Biochemist: What are we starting from? The target is a protein from Photorhabdus luminescens, or possibly one domain of it: MERKLSNTRNKPAINIIAGVTNIKSIYNKVPCKVVVEHGYVARKRFSVDKMSEWHGDLWAPWIGDKYEPNKAIHIYTERGFKSEFEFNIWIFQDYWNPPNENAVKYSINREFTYDNALEIPGNNRGGGNKILTLNFNDNNIDLEMI

The starting design is a 78-residue minibinder: MEPMSDEELFEEALKIFKELEIEVTENGEITKESFNEVLEELKRRYGERFARVDPSIIRDIVLFAAHKYANLLEEENQ

This is the structural model for those sequences.
């Protein structure tokens, strides 16, 4: 950062736009194949086999309230899996809550909901390159970001 | 007249970061001034095709491109 800062604080009063969160890897420790859908940049859709990993660039979209379009990354089980458990995970970075932190949040629900989203446990804030792990414990999905 | 596609917007924003050598941090952070500079350049090059893109998509895609640009700069230094 080479830009001169104001004399009232180290960061400019006029805003630095925080960097995007880029999911560089997804580790799928769920005992089923998952599908990942991203509506931006070539309408990406790909699968991650059970107990396997994916590497690439998956930029988290910003959503700041329930009125914005559903731009969230969607991760779900592939049709025909015999799990007792169908899941849908929605992932985004929150523009407003808290502001300027790029908190990466998720909800596990058939439909995307902004209001029910929780921060992904771990190093979810601050933007930059991150690793997402999908864990499966006692028929529950647990997410972790590093 | 069709608005720019997500893919076109991303690639053109990335070109602008490269051509103007916009300053970015290693995490792809930019100033509001630099962000607006990229938007003005997109508007100059693409006019109504840019103006018709949803503003929230513009924000996201331009910032995705900033991060890609930061990664490319880091790769050059390796």

Structural biologist: The structures are models, and every effect on binding is predicted by scoring them rather than measured. The binder's fourth helix lies across the site, with Leu63 and Phe64 against a largely hydrophobic surface that includes target Ile17, Val20, Tyr40, Trp59 and Trp62. Its first helix reaches target Tyr40, Val41 and Trp59, while binder Ile30 and Lys32 make backbone hydrogen bonds to target Ile17 and Asn15. This design is our initial baseline.

Biochemist: What happens with I30T and R59K? Besides that backbone bond from Ile30, the binder has Arg59 touching target Tyr95 and forming a salt bridge with target Glu68, close to the like charge of target Lys71.

Structural biologist: Predicted binding is much weaker, and the model cannot place the binder reliably. Threonine is less hydrophobic than isoleucine, and lysine lacks arginine's flat guanidinium group, but either substitution could be responsible.

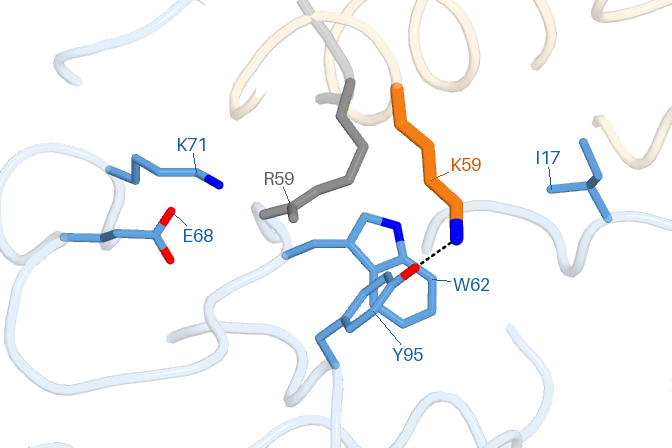
R59K near target Glu68, Lys71 and Tyr95, with the old side chain gray, the new one orange and target residues blue. Dashes in these pictures mark polar contacts in a single prediction; only those that persist from model to model count as bonds in the text.

Biochemist: And L63F with F64T? Leu63 meets target Ile17 and Trp62, while Phe64 covers target Val20, Tyr40, Trp59, Ala60 and Pro61.

Structural biologist: The pair is expected to hurt, and the binder's placement is uncertain. Small, polar threonine probably cannot cover the ring's hydrophobic footprint, though that effect is inseparable from L63F here.

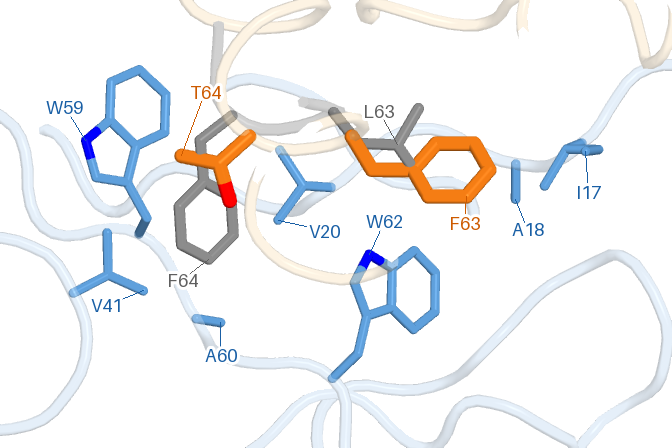
F64T and L63F among target Ile17, Val20, Trp59 and Trp62.

Biochemist: What about F64Y, at that same patch, with E33K, where the glutamate has no consistent target contact?

Structural biologist: This design is inferior by the score, with no dependable arrangement to inspect. Tyrosine's hydroxyl may be awkward to bury there, although the charge reversal could also matter.

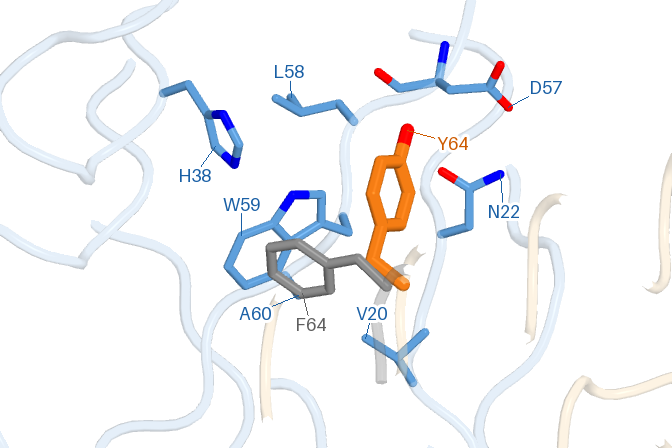
F64Y beside target Val20, Asn22 and Trp59.

Biochemist: Take E26R and H67N. Glu26 has no lasting contact; His67 touches target Asn22 and hydrogen-bonds to target Trp59 and Asn129.

Structural biologist: This is predicted to bind more tightly and becomes the baseline. Asn67 keeps those hydrogen bonds and adds one to target Asn22, so a compact amide, both donor and acceptor, seems to suit this polar spot. Arg26 finds no steady partner, though neighboring Asn27 now meets target Gly127.

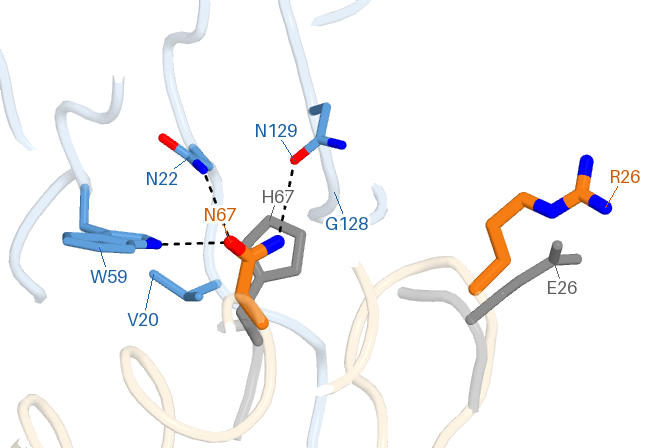
H67N and E26R, shown with target Asn22, Trp59 and Asn129.

Biochemist: How do D60N and F64D fare? Asp60 touches target Trp62, hydrogen-bonds to target Tyr40 and pairs with target Lys71. Phe64 rests on target Val20, Tyr40 and Trp59.

Structural biologist: They are predicted to be very harmful, and how the binder sits is unclear. Removing a salt bridge's charge and putting a carboxylate on a hydrophobic surface could both be costly.

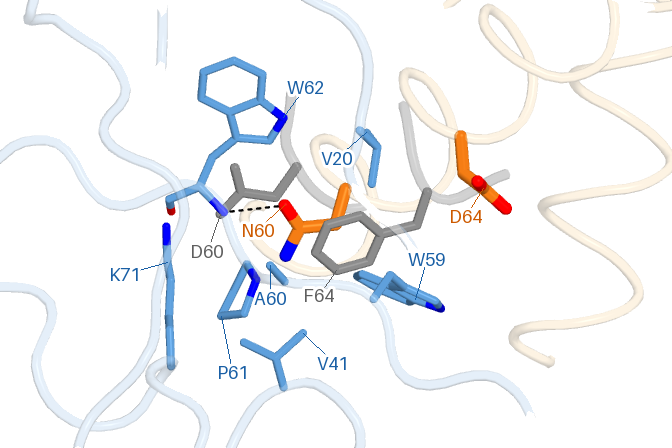
D60N and F64D near target Val20, Trp59, Trp62 and Lys71.

Biochemist: And G28Q with K32V? Gly28 only grazes target Gly19. Lys32 lies against target Asn15 and Ile17 and hydrogen-bonds to the backbones of target Ile14 and Asn15.

Structural biologist: Predicted binding is far weaker, without a trustworthy placement. The loop may need glycine's flexibility, or short, branched valine may fail to replace lysine's reach.

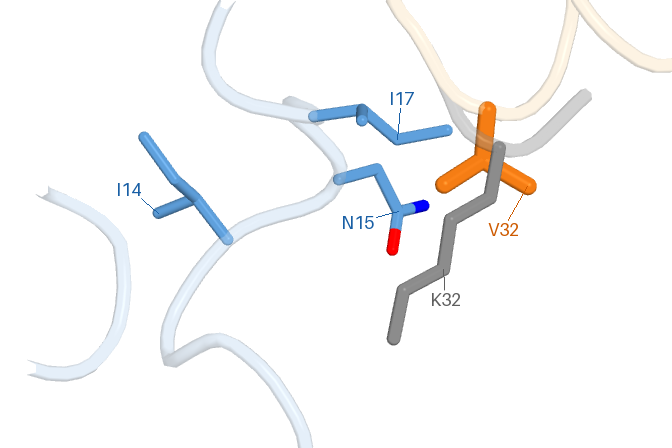
K32V alongside target Ile14, Asn15 and Ile17.

Biochemist: What do T31Y and N67T do? Thr31 skims target Asn15, Ile16 and Ile17, and Asn67 bonds to target Asn22, Trp59 and Asn129.

Structural biologist: The design is greatly inferior by the score. Tyr31 gains contact with target Lys11 and lies against Ile16, but Thr67 merely touches target Trp59, with the hydrogen bonds gone. Threonine is probably too short to sustain that network, though the tyrosine may share the blame.

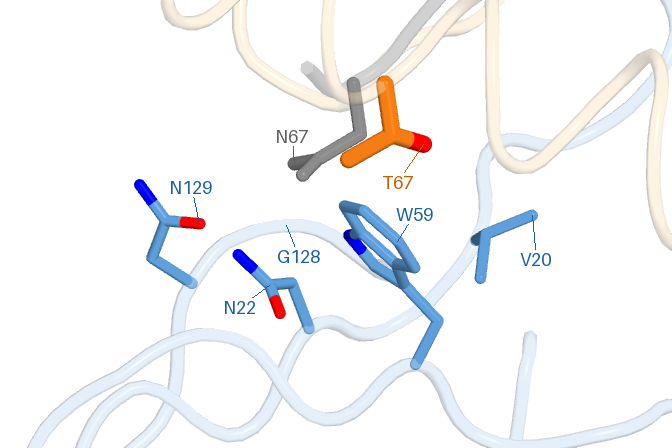
N67T facing target Asn22, Trp59 and Asn129.

Biochemist: Consider I30W with L63F. Both existing residues meet target Ile17, Ile30 through its backbone, and Leu63 also touches target Trp62.

Structural biologist: These are expected to hurt badly, and the model offers no convincing arrangement. Enlarging both residues around the same target isoleucine might overcrowd it; this does not judge either substitution alone.

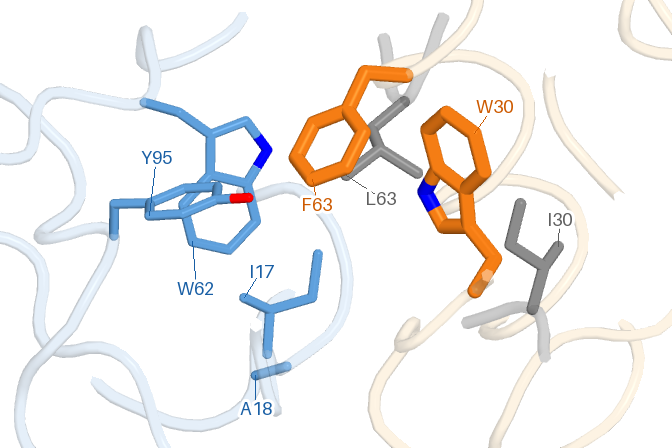
L63F and I30W around target Ile17 and Trp62.

Biochemist: What about D6F and L63V? Asp6 currently touches target Val41, and Leu63 still spans target Ile17 and Trp62.

Structural biologist: The binder is predicted to bind much more weakly, in an uncertain position. Valine may leave a gap at position 63, or phenylalanine may be too bulky at position 6.

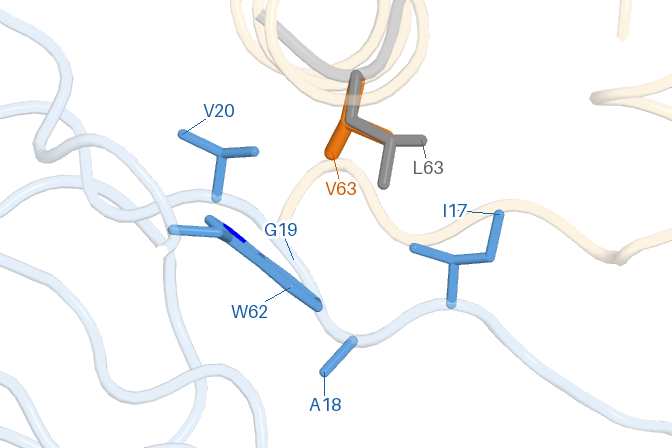
L63V near target Ile17, Val20 and Trp62.

Biochemist: And D6E with E29D? Asp6 meets target Val41, and Glu29 meets target Ala18.

Structural biologist: Predicted binding is far stronger, so both go into the baseline. Glu6 keeps the same partner. Asp29 adds contact with target Ile16 and a hydrogen bond to the backbone of target Gly19, perhaps because the shorter side chain positions its carboxylate better. Binder Glu21 and Val24 also engage target Lys4, through a salt bridge and backbone bonding respectively, so the gain may be distributed.

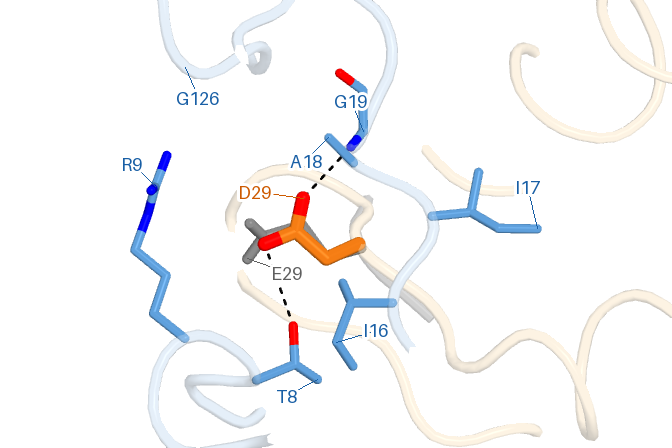
E29D beside target Ile16, Ala18 and Gly19.

Biochemist: How about V24T and D29M? Val24 pairs its backbone with target Lys4 and Ser6, and Asp29 has the contacts you just described.

Structural biologist: That combination is predicted to be harmful. Met29 still touches target Ile16 and Ala18 but lacks the Gly19 bond. Thr24 has no steady contact, and binder Glu21 loses target Lys4. Both losses plausibly contribute.

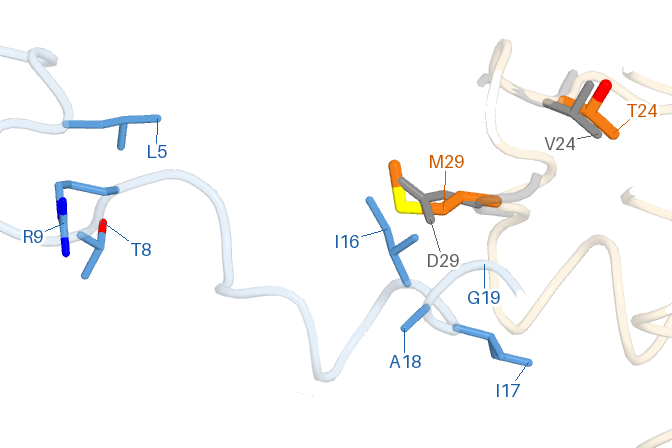
D29M and V24T, shown with target Leu5, Ile16, Ala18 and Gly19.

Biochemist: Then V24L with K32N? Val24 has that backbone pairing, and Lys32 runs along target Ile14, Asn15 and Ile17.

Structural biologist: It is far inferior by the score, with no reliable placement. Asparagine lacks lysine's long hydrocarbon stem, which may matter beside target Ile17. Leucine could in principle keep the backbone bonds, so its role is unclear.

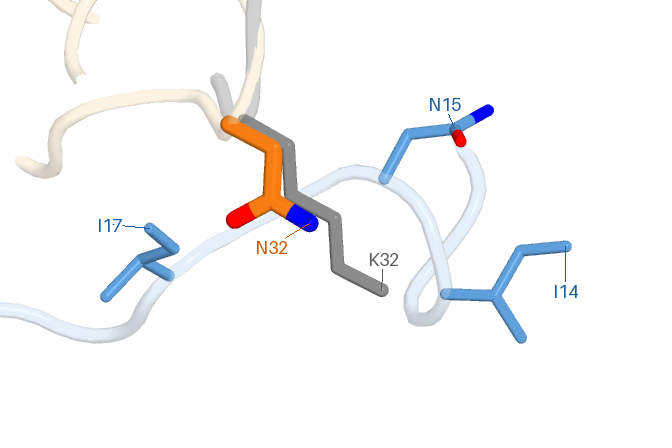
K32N, laid onto the baseline's pose, beside target Ile14, Asn15 and Ile17.

Biochemist: What of D29L and K32E? Asp29 bonds to target Gly19, and Lys32 to target Ile14 and Asn15.

Structural biologist: Predicted binding is weaker. Leu29 touches target Ile16, Ala18 and Gly19 but cannot make the side-chain hydrogen bond. Glu32 retains target Asn15 and Ile17 yet loses the Ile14 bond, and binder Val24 loses its pairing with target Lys4. Nonpolar contact apparently does not compensate for those bonds.

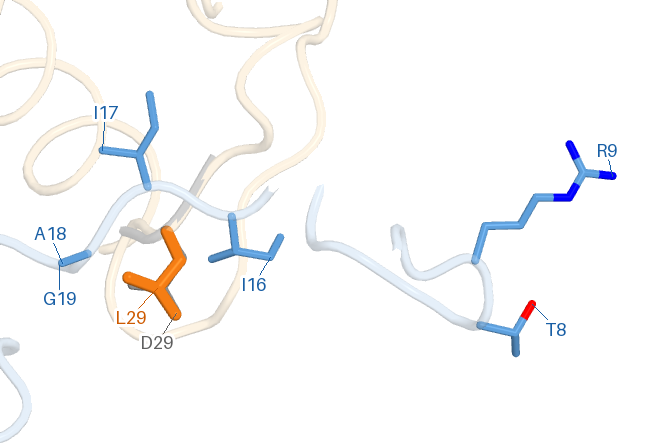
D29L against target Ile16, Ala18 and Gly19.

Biochemist: And I57M with N71Q? Binder Ile57 has no consistent contact in this baseline, while Asn71 hydrogen-bonds to target Asn129.

Structural biologist: They are expected to hurt. Met57 reaches target Tyr40, and the longer Gln71 switches to target Lys24 and Asp57. Meanwhile binder Asn27 loses target Gly127, and Asp29 loses target Ile16. The new contacts may come at the loop's expense, though the cause is not clear.

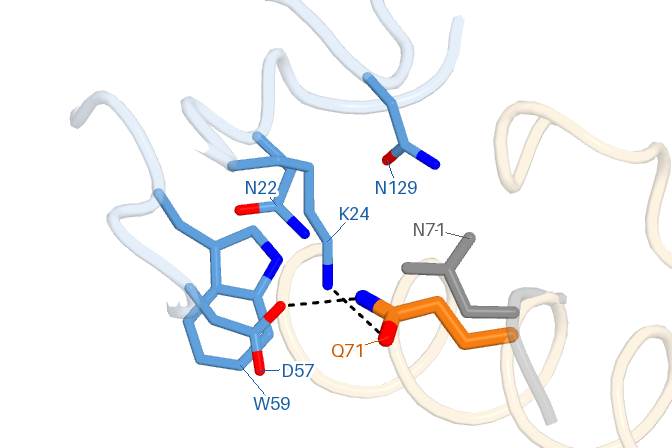
N71Q among target Lys24, Asp57 and Asn129.

Biochemist: What happens with R26E and D54E? Arg26 now touches target Leu5 and pairs its backbone with target Ser6; Asp54 has no steady partner.

Structural biologist: They are predicted to be harmless, with essentially no change, and the baseline stays. Neither glutamate holds a contact, and binder Glu21 and Val24 release target Lys4. Those peripheral contacts therefore look dispensable. This also hints that Asn67 mattered more than Arg26 when they arrived together.

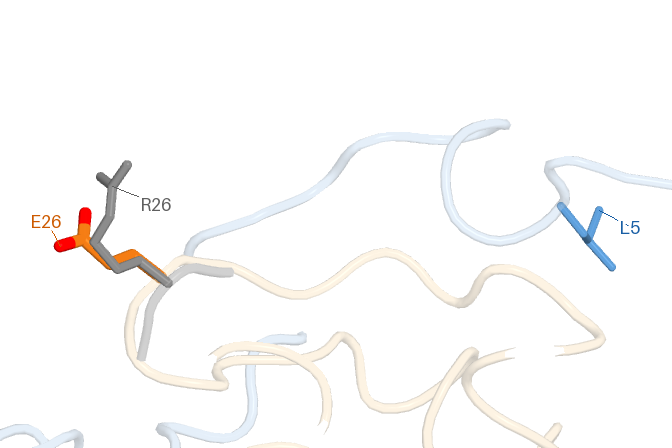
R26E near target Leu5.

Biochemist: How do V24S and F35P fare? Val24 bonds to the backbones of target Lys4 and Ser6, and Phe35 leans on target Ile17.

Structural biologist: This design is predicted to bind far more weakly, and its placement is unresolved. Proline removes the aromatic ring and probably disrupts the second helix. Serine might also loosen the loop.

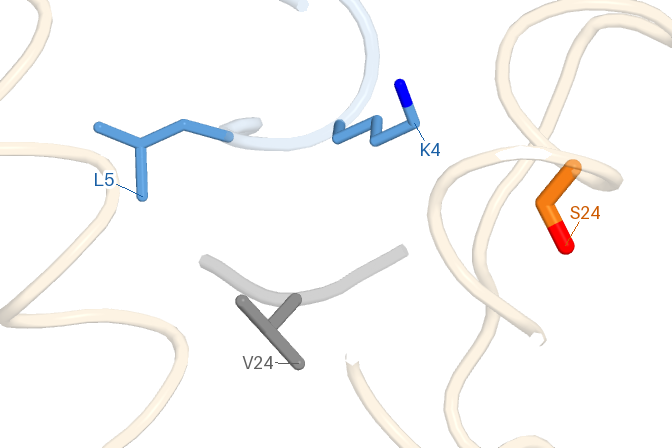
V24S, laid onto the baseline's pose, near target Lys4 and Leu5.

Biochemist: And E6V with L63F? Glu6 touches target Val41, and Leu63 touches target Ile17 and Trp62.

Structural biologist: The pair is superior by the score and becomes the baseline. Val6 gives target Val41 a nonpolar partner. Phe63 keeps leucine's contacts and extends to target Val20, while binder Arg59 gains target Trp62 and Asp60 gains target Pro61. The ring seems to fill the patch better. Its earlier setbacks may reflect F64T and I30W, or the different baselines, although Val6 could deserve credit here.

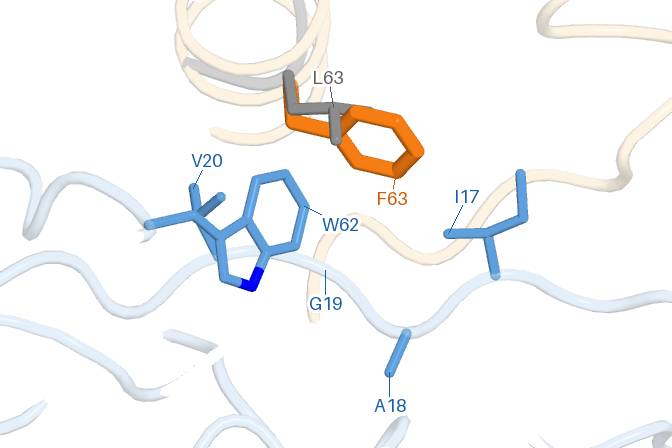
L63F among target Ile17, Val20 and Trp62.

Biochemist: What about R59L and D60Q? Arg59 lies against target Trp62 and Tyr95. Asp60 touches target Pro61, bonds to the backbone of target Trp62 and pairs with target Lys71.

Structural biologist: Predicted binding is much weaker, and the binder shifts. Leu59 keeps target Trp62 but loses Tyr95. Gln60 retains the backbone bond and adds a hydrogen bond to target Trp59, but the salt bridge disappears. Binder Phe10 and Asn27 also lose their contacts. The charged pair may help hold the helix in register.

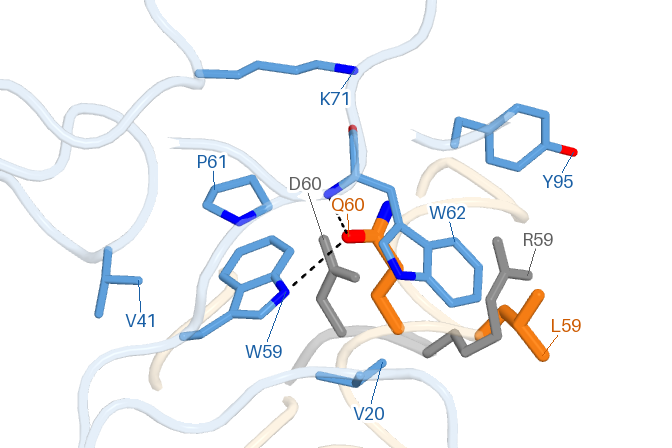
D60Q and R59L near target Trp59, Trp62, Lys71 and Tyr95.

Biochemist: Which design is best overall?

Structural biologist: The one carrying Val6, Arg26, Asp29, Phe63 and Asn67. It is far superior to the start by the score, and its interface is modelled confidently: MEPMSVEELFEEALKIFKELEIEVTRNGDITKESFNEVLEELKRRYGERFARVDPSIIRDIVFFAANKYANLLEEENQ

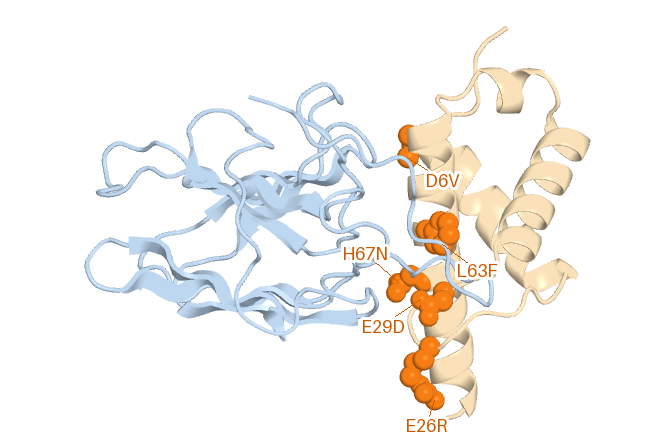
The final complex, with the target pale blue, the binder pale orange and side chains that differ from the start as orange spheres.

Biochemist: So what does this target want from a binder?

Structural biologist: Substitutions always came in pairs, so individual preferences are inferences. The predictions favor phenylalanines at binder positions 63 and 64, covering target Ile17, Val20, Trp59 and Trp62, flanked by hydrophobic Val6, Phe10 and Phe35. Around that center they favor well-sized polar groups: Asn67 for target Asn22, Trp59 and Asn129, Asn71 for target Asn129, Asp60 for target Lys71, and Asp29 for the backbone of target Gly19. They also favor keeping Arg59 beside target Trp62 and Tyr95, and Ile30 and Lys32 paired with the target's backbone. Positions 26 and 54 look tolerant. The predictions argue against polar replacements at 64, a smaller residue at 63, nonpolar ones at 29, a neutral residue at 60, bulk at 30 and proline in the second helix.